# Shaping a minibinder against a Fructilactobacillus florum protein

The target is a pyridoxamine 5'-phosphate oxidase N-terminal domain-containing protein from Fructilactobacillus florum, possibly represented here by a single domain.

Target sequence: MKNTLTTFKEITHAVENINLATVSEEGIVSNSIVTFNQDDTADNVYYVLTNYQSHRAQNIITHPQVAVSSWFEQKSGKRFSSNNATAKVHTDLDFIAAVAGNHPAMTKFGTDFSGKCILEITLKSALIEDFAGNVQNVEF

Starting minibinder, 68 residues: GLEELREKMEKVKQELLVYANQNQGEDIDYEGILRKQFEEIAKELGVDSPEAEKIFEETLKEFMEAIQ

Here is the predicted structure of the unmutated complex.
């Protein structure tokens, strides 16, 4: 029997992209698909390498509350989402290099991080859903 | 084999499409990137043939059409 955290981790290891919702200081919602990478030690921390000037990064600077969702992962038929998450923007090149060094997906198409940042997304809780409408909650 | 090459190249294409979306407005050599990925995969799989090159060309065409 798998516990809820084990199920959550299987989903996050199987999905490669998430929808990331951010809000500007003026209340304008931005919704985008991003590739994410899980922190090596924390089950609820994810990294996104993106352009510093993107709406998603700029919104987080002024409004750190974010929402994320995935689509149903093919093997399990389950997905995750969170409306209870925060993010930080990291622009320090040593930090970016350290994170990218631990996540080959971030360097697959190049290693020039000029103008880039890392979004560090931390989930406080998440929901797991399946096609039958069953919902499980994971708190961190 | 050629089937595995095609599968891996489709995955690279999808990943590169997300990358392109995240890097809009930048001057990026997508053909060069895709060529490098193709060469690494083809070497791993031991394929070096005109058929493999056609897979690269098809993948590049599909990618370029998808981004405009």
């Amino acid at each position: 029997m798998k516990n809820t955290l084990t199920t959550f981790k299987e989903i996050t290891h199987a999905v490669e992209n998430i929808n990331l919702a951010t809000v500007s200081e003026e209340g304008i919602v931005s919704n985008s698909i991003v590739t994410f990478n899980q922190d090596d030690t924390a089950d609820n921390v994810y990294y996104v390498l993106t352009n510093y000037q993107s709406h998603r990064a700029q919104n987080i600077i002024t409004h750190p509350q974010v929402a994320v969702s995935s689509w149903f992962e093919q093997k399990s038929g389950k997905r995750f989402s969170s409306n209870n998450a925060t993010a930080k923007v990291h622009t320090d090149l040593d930090f970016i290099a350290a994170v990218a060094g631990n996540h080959p997906a971030m360097t697959k198409f190049g290693t020039d991080f000029s103008g880039k940042c890392i979004l560090e997304i931390t989930l406080k809780s998440a929901l797991i859903e399946d096609f039958a409408g069953n919902v499980q909650n994971v708190e961190f | 084999g050629l089937e595995e090459l095609r599968e891996k190249m489709e995955k690279v294409k999808q990943e590169l499409l997300v990358y392109a979306n995240q890097n809009q407005g930048e001057d990026i050599d997508y053909e060069g990137i895709l060529r490098k990925q193709f060469e690494e995969i083809a070497k791993e799989l031991g394929v070096d043939s005109p058929e493999a090159e056609k897979i690269f060309e098809e993948t590049l065409k599909e990618f370029m059409e998808a981004i405009q």

The target's site spans strand residues Ile33, Val34, Val48 to Asn51 and Lys116, helix residues Arg56 and Lys108, and loop residues Thr35, Phe109, Ser114 and Gly115.

Every complex here is a computed model, so every outcome is a prediction rather than a measurement. Each mutant carries swaps in the binder and is compared with the template, the best design so far.

## 1. V18I and N23F

What happens when V18I and N23F add hydrophobic bulk to the binder's first helix? The starting design has no reliable placement, so Val18 and Asn23 have no assignable contacts.

The predicted effect is neutral, and the template stays. Ile18 grazes the target's Asn17 and Thr35, while Phe23 rests against Leu49, Thr50, Asn51 and Lys116. These contacts do not explain the lack of gain.

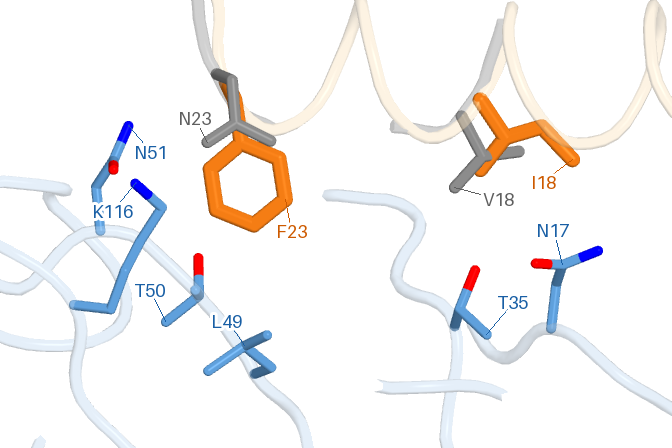
V18I and N23F near target Asn17, Thr35, Leu49 to Asn51 and Lys116, with old side chains gray, new ones orange and target residues blue. Dashes in these pictures mark polar contacts in a single prediction; the discussion ignores those that don't recur across predictions.

## 2. N23M

How does N23M fare alone? It replaces polar Asn23, still without defined contacts, with flexible, nonpolar methionine.

The predicted effect is positive, and this mutant becomes the template. Met23 lies against the target's Leu49, Thr50 and Lys116, probably adapting to their nonpolar portions.

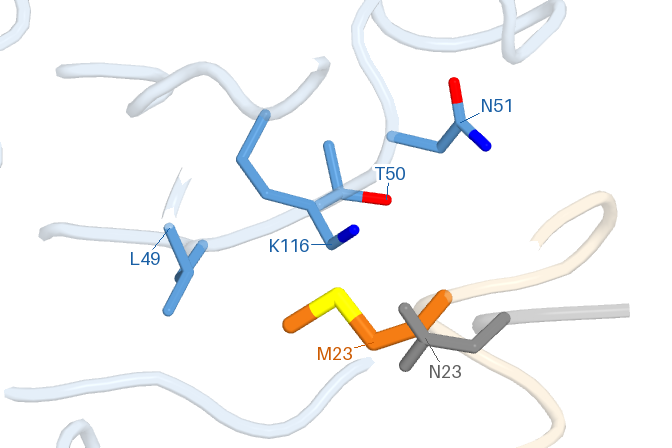
N23M beside target Leu49, Thr50, Asn51 and Lys116.

## 3. Q24R

What does Q24R do in the binder's loop? Gln24 hydrogen-bonds through its backbone to the target's Asn51.

The swap has a strongly negative predicted effect and is dropped. The mutant cannot be placed reliably. Arginine could form the same backbone bond, so that contact does not explain the result.

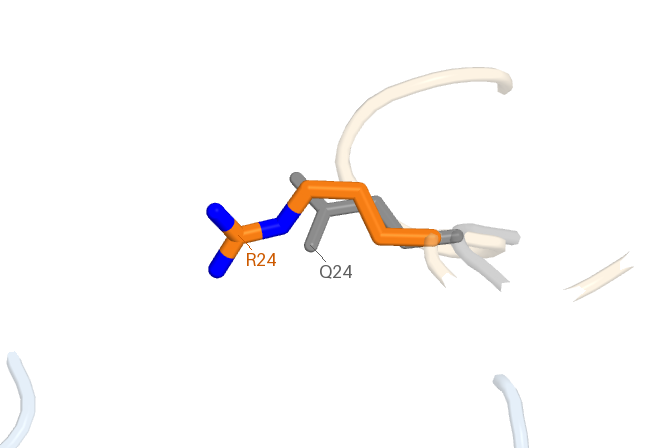
Q24R, with no target residue near enough to be drawn.

## 4. V18L

Does V18L make a difference where Val18 only brushes the target's Thr35?

The predicted effect is negligible, so valine stays. Leu18 makes fuller contact with Thr35, but extra packing here seems to count for little.

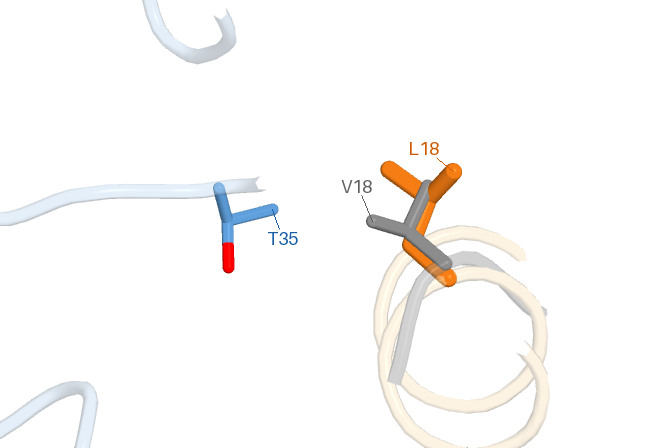
V18L beside target Thr35.

## 5. E15V and V18N

What follows from pairing E15V with V18N? Glu15 forms a salt bridge with the target's Lys108 and leans on Phe109, while Val18 skims Thr35.

Together they have a strongly negative predicted effect, and neither is kept. No dependable complex emerges. Valine cannot form the salt bridge, a plausible cause, although Asn18 may contribute.

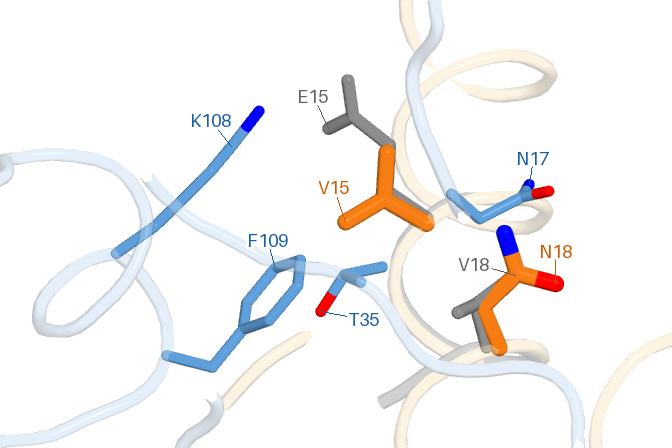
E15V and V18N overlaid on the template's pose, with target Asn17, Thr35, Lys108 and Phe109.

## 6. Y19H

What comes of exchanging rings with Y19H? Tyr19 sits against the target's Phe109.

The predicted effect is negative, and tyrosine remains. His19 still meets Phe109, but its smaller, more polar ring is probably a poorer partner.

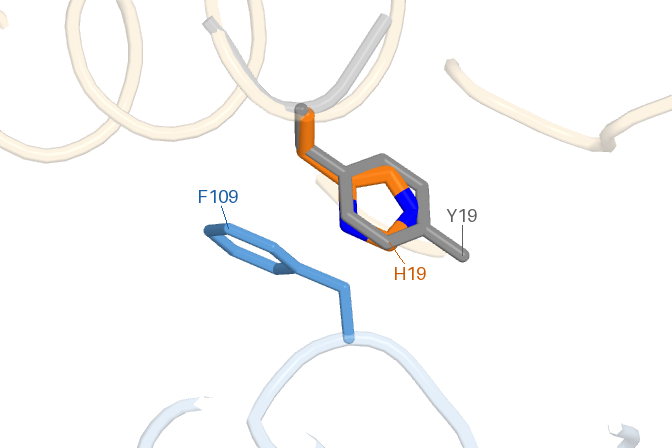
Y19H beside target Phe109.

## 7. Q37N

Does shortening a second-helix side chain with Q37N matter? Gln37 hydrogen-bonds to the backbone of the target's Lys108 and nestles against Lys108 and Phe109.

A negative predicted effect leaves the template unchanged. Asn37 loses the hydrogen bond and only grazes Phe109. Being one carbon shorter, it likely lacks the reach.

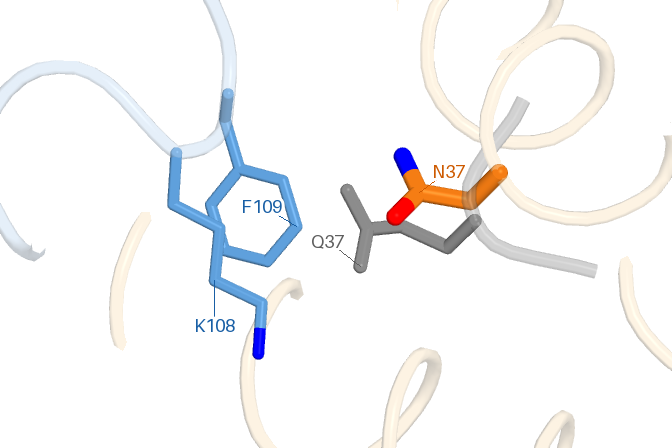
Q37N beside target Lys108 and Phe109.

## 8. V12L and I33A

What if V12L enlarges a first-helix residue while I33A shrinks one in the second? Val12 hardly reaches the target's Phe109, whereas Ile33 rests on it.

The pair's predicted effect is positive, and both swaps enter the template. Leu12 and Ala33 each pack against Phe109, though the binder's Met23 loses contact with the target's Thr50. The helices may fit around the ring better, but neither swap can be credited alone.

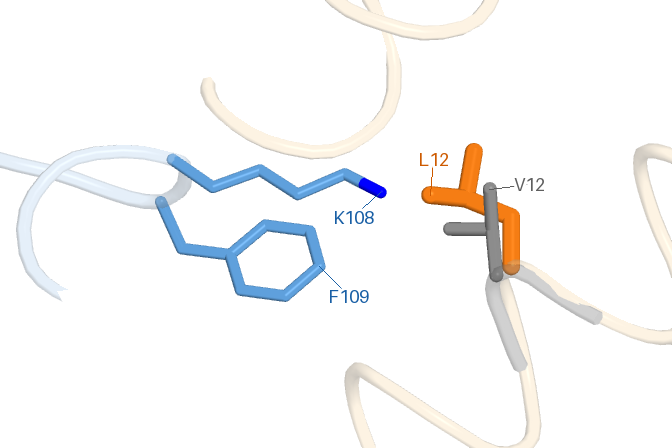
V12L beside target Lys108 and Phe109.

## 9. V18L

How does V18L behave in this template? Val18 still makes only glancing contact with the target's Thr35.

Again the predicted effect is neutral, and the swap is left out. Leu18 settles against Thr35 and Met23 regains the target's Thr50, without evident benefit.

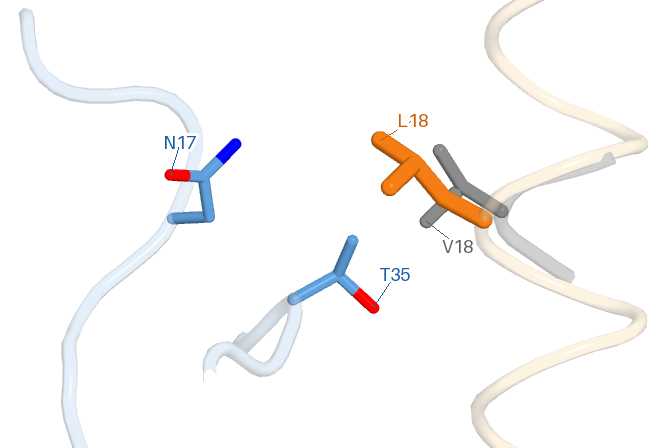
V18L beside target Asn17 and Thr35.

## 10. E26L

What happens when E26L makes a charged loop residue hydrophobic? Glu26 has no consistent contact with the target.

The predicted effect is strongly positive, making this the new template. Leu26 lies against the target's Asn51, Gly115 and Lys116. The binder's Tyr19 gains a hydrogen bond to Lys116, while Met23 recovers its packing with the target's Thr50 and loses its backbone hydrogen bond to Asn51. Leucine probably extends the buried surface, helping anchor the loop.

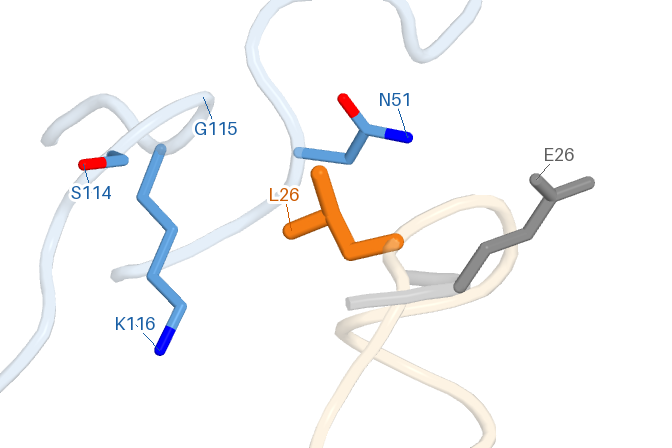
E26L with the earlier binder overlaid on the mutant's pose, beside target Asn51, Ser114, Gly115 and Lys116.

## 11. L16K

How does the interface respond to the charge brought by L16K? Leu16 presses against the target's Phe109.

The predicted effect is large and negative, so leucine stays. The binder has no dependable placement, probably because burying a charge in this hydrophobic contact is costly.

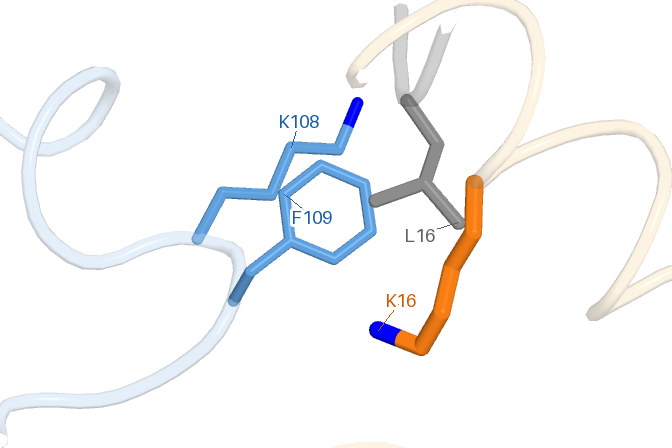
L16K beside target Lys108 and Phe109.

## 12. L16F

What about L16F, which puts an aromatic ring where Leu16 meets the target's Phe109?

This too has a strongly negative predicted effect and is discarded. Phe16 keeps the contact, but the binder's Leu12 and Gln37 lose their packing with Phe109, as does Gln22 with the target's Thr50. The bulkier ring may push its neighbors away from the target.

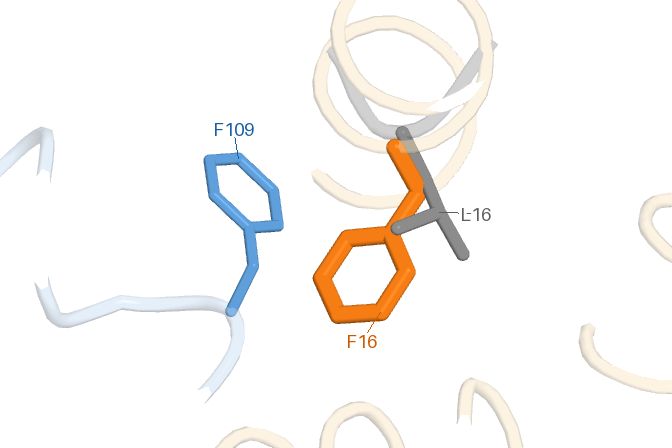
L16F beside target Phe109.

## 13. Y19E

What results when Y19E replaces a ring with an acid? Tyr19 now contacts the target's Phe109 and hydrogen-bonds to Lys116.

The template holds, as the predicted effect is strongly negative. Glu19 touches Phe109 but lacks the bond to Lys116. The binder's Leu12 and Glu15 leave Phe109, and Glu15 approaches the target's like-charged Glu16. Despite some new packing elsewhere, losing the ring seems to shift the helix unfavorably.

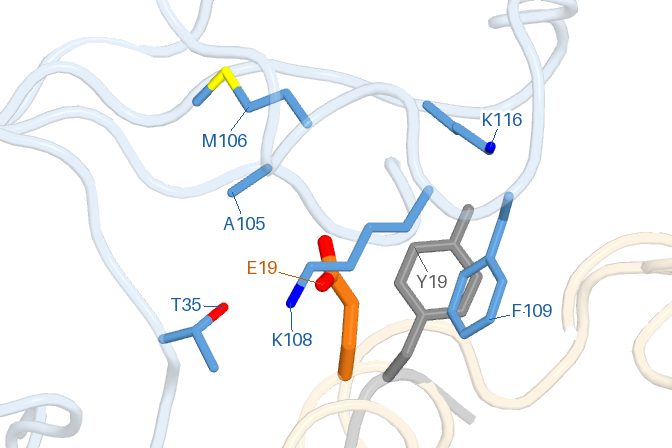
Y19E among target Thr35, Ala105, Met106, Lys108, Phe109 and Lys116.

## 14. L16F and G25S

How does L16F fare alongside G25S? Leu16 rests on the target's Phe109, and Gly25, in the binder's loop, lightly touches the target's Asn51.

The combined predicted effect is strongly negative, and neither swap carries forward. The mutant's placement is uncertain. L16F is already damaging alone, so the role of G25S remains unclear.

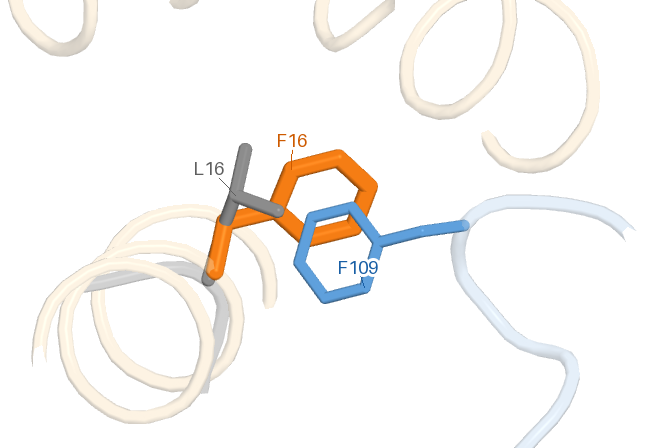
L16F next to target Phe109.

## 15. Y19S

What does Y19S do by keeping a hydroxyl without the ring? Tyr19 spans the target's Phe109 and Lys116.

Its predicted effect is strongly negative, and tyrosine is retained. Ser19 contacts Phe109 without bonding to Lys116. The binder gains packing on Thr35 and Lys108, but its Leu12 and Glu15 leave Phe109, and Gln37 loses its hydrogen bond. Together with histidine and glutamate, serine suggests that tyrosine's size and reach matter.

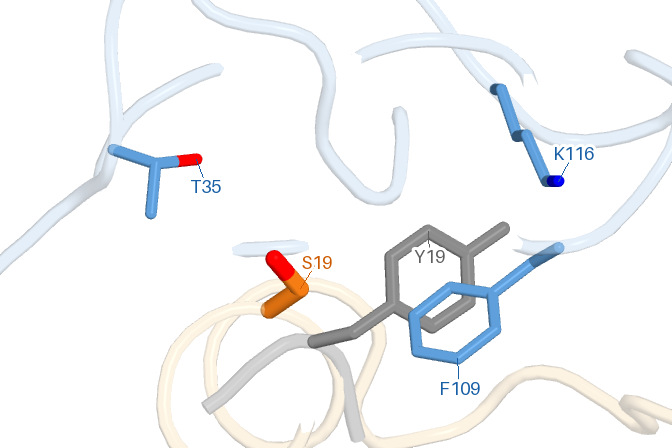
Y19S beside target Thr35, Phe109 and Lys116.

## 16. M23E

What changes when M23E introduces an acid? Met23 lies across the target's Leu49, Thr50 and Lys116.

A strongly negative predicted effect rules the swap out. No reliable arrangement is found. Despite the nearby lysine, this patch apparently prefers a nonpolar partner.

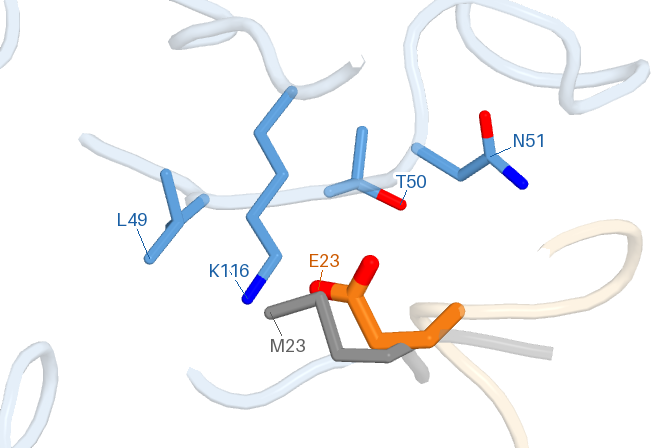
M23E beside target Leu49, Thr50, Asn51 and Lys116.

## 17. E15V and L16I

How do E15V and L16I act together? Glu15 and Leu16 both contact the target's Phe109, and Glu15 also pairs with Lys108.

The predicted effect is strongly negative, and the template stands. The binder again lacks a trustworthy placement. The missing salt bridge may be responsible, as may adjacent beta-branched residues, which suit helices less well.

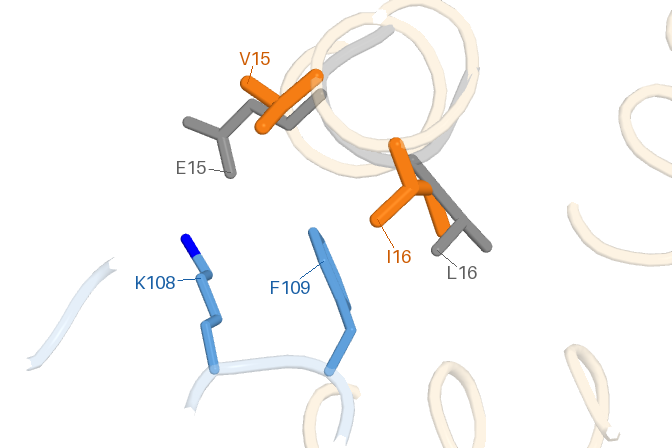
E15V and L16I overlaid on the template's pose, with target Lys108 and Phe109.

## The final design and what the target wants

The best design is mutant 10, which carries V12L, N23M, E26L and I33A. It is predicted to be far better than the start, with a confidently modeled interface.

Final sequence: GLEELREKMEKLKQELLVYANQMQGLDIDYEGALRKQFEEIAKELGVDSPEAEKIFEETLKEFMEAIQ

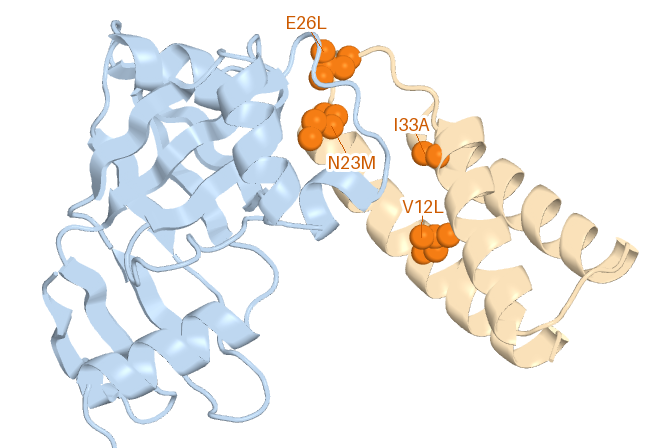
The final complex, with the target pale blue, the binder pale orange and side chains that differ from the start as orange spheres.

The predictions favor a close fit around the target's Phe109, supplied by the binder's Leu12, Glu15, Leu16, Tyr19, Ala33 and Gln37. Position 16 suits a medium-sized aliphatic residue, and leucine at 12 with alanine at 33 is supported as a pair. Polar contacts call for charge or reach: Glu15 pairs with the target's Lys108, Gln37 bonds to that residue's backbone, and Tyr19 extends to Lys116.

Near the target's Leu49 to Asn51 and Lys116, the predictions favor nonpolar methionine at binder position 23 and leucine at 26. The binder's Gln22, never varied, adds modeled hydrogen bonds to the target's Thr35, Leu49, Thr50 and Arg56.

Extra bulk at binder position 18 brings no clear predicted gain. The models argue against lysine or phenylalanine at 16, smaller residues at 19 or 37, an acid at 23 and arginine at 24. Removing the acid at 15 also looks unfavorable, though that evidence comes only from double swaps.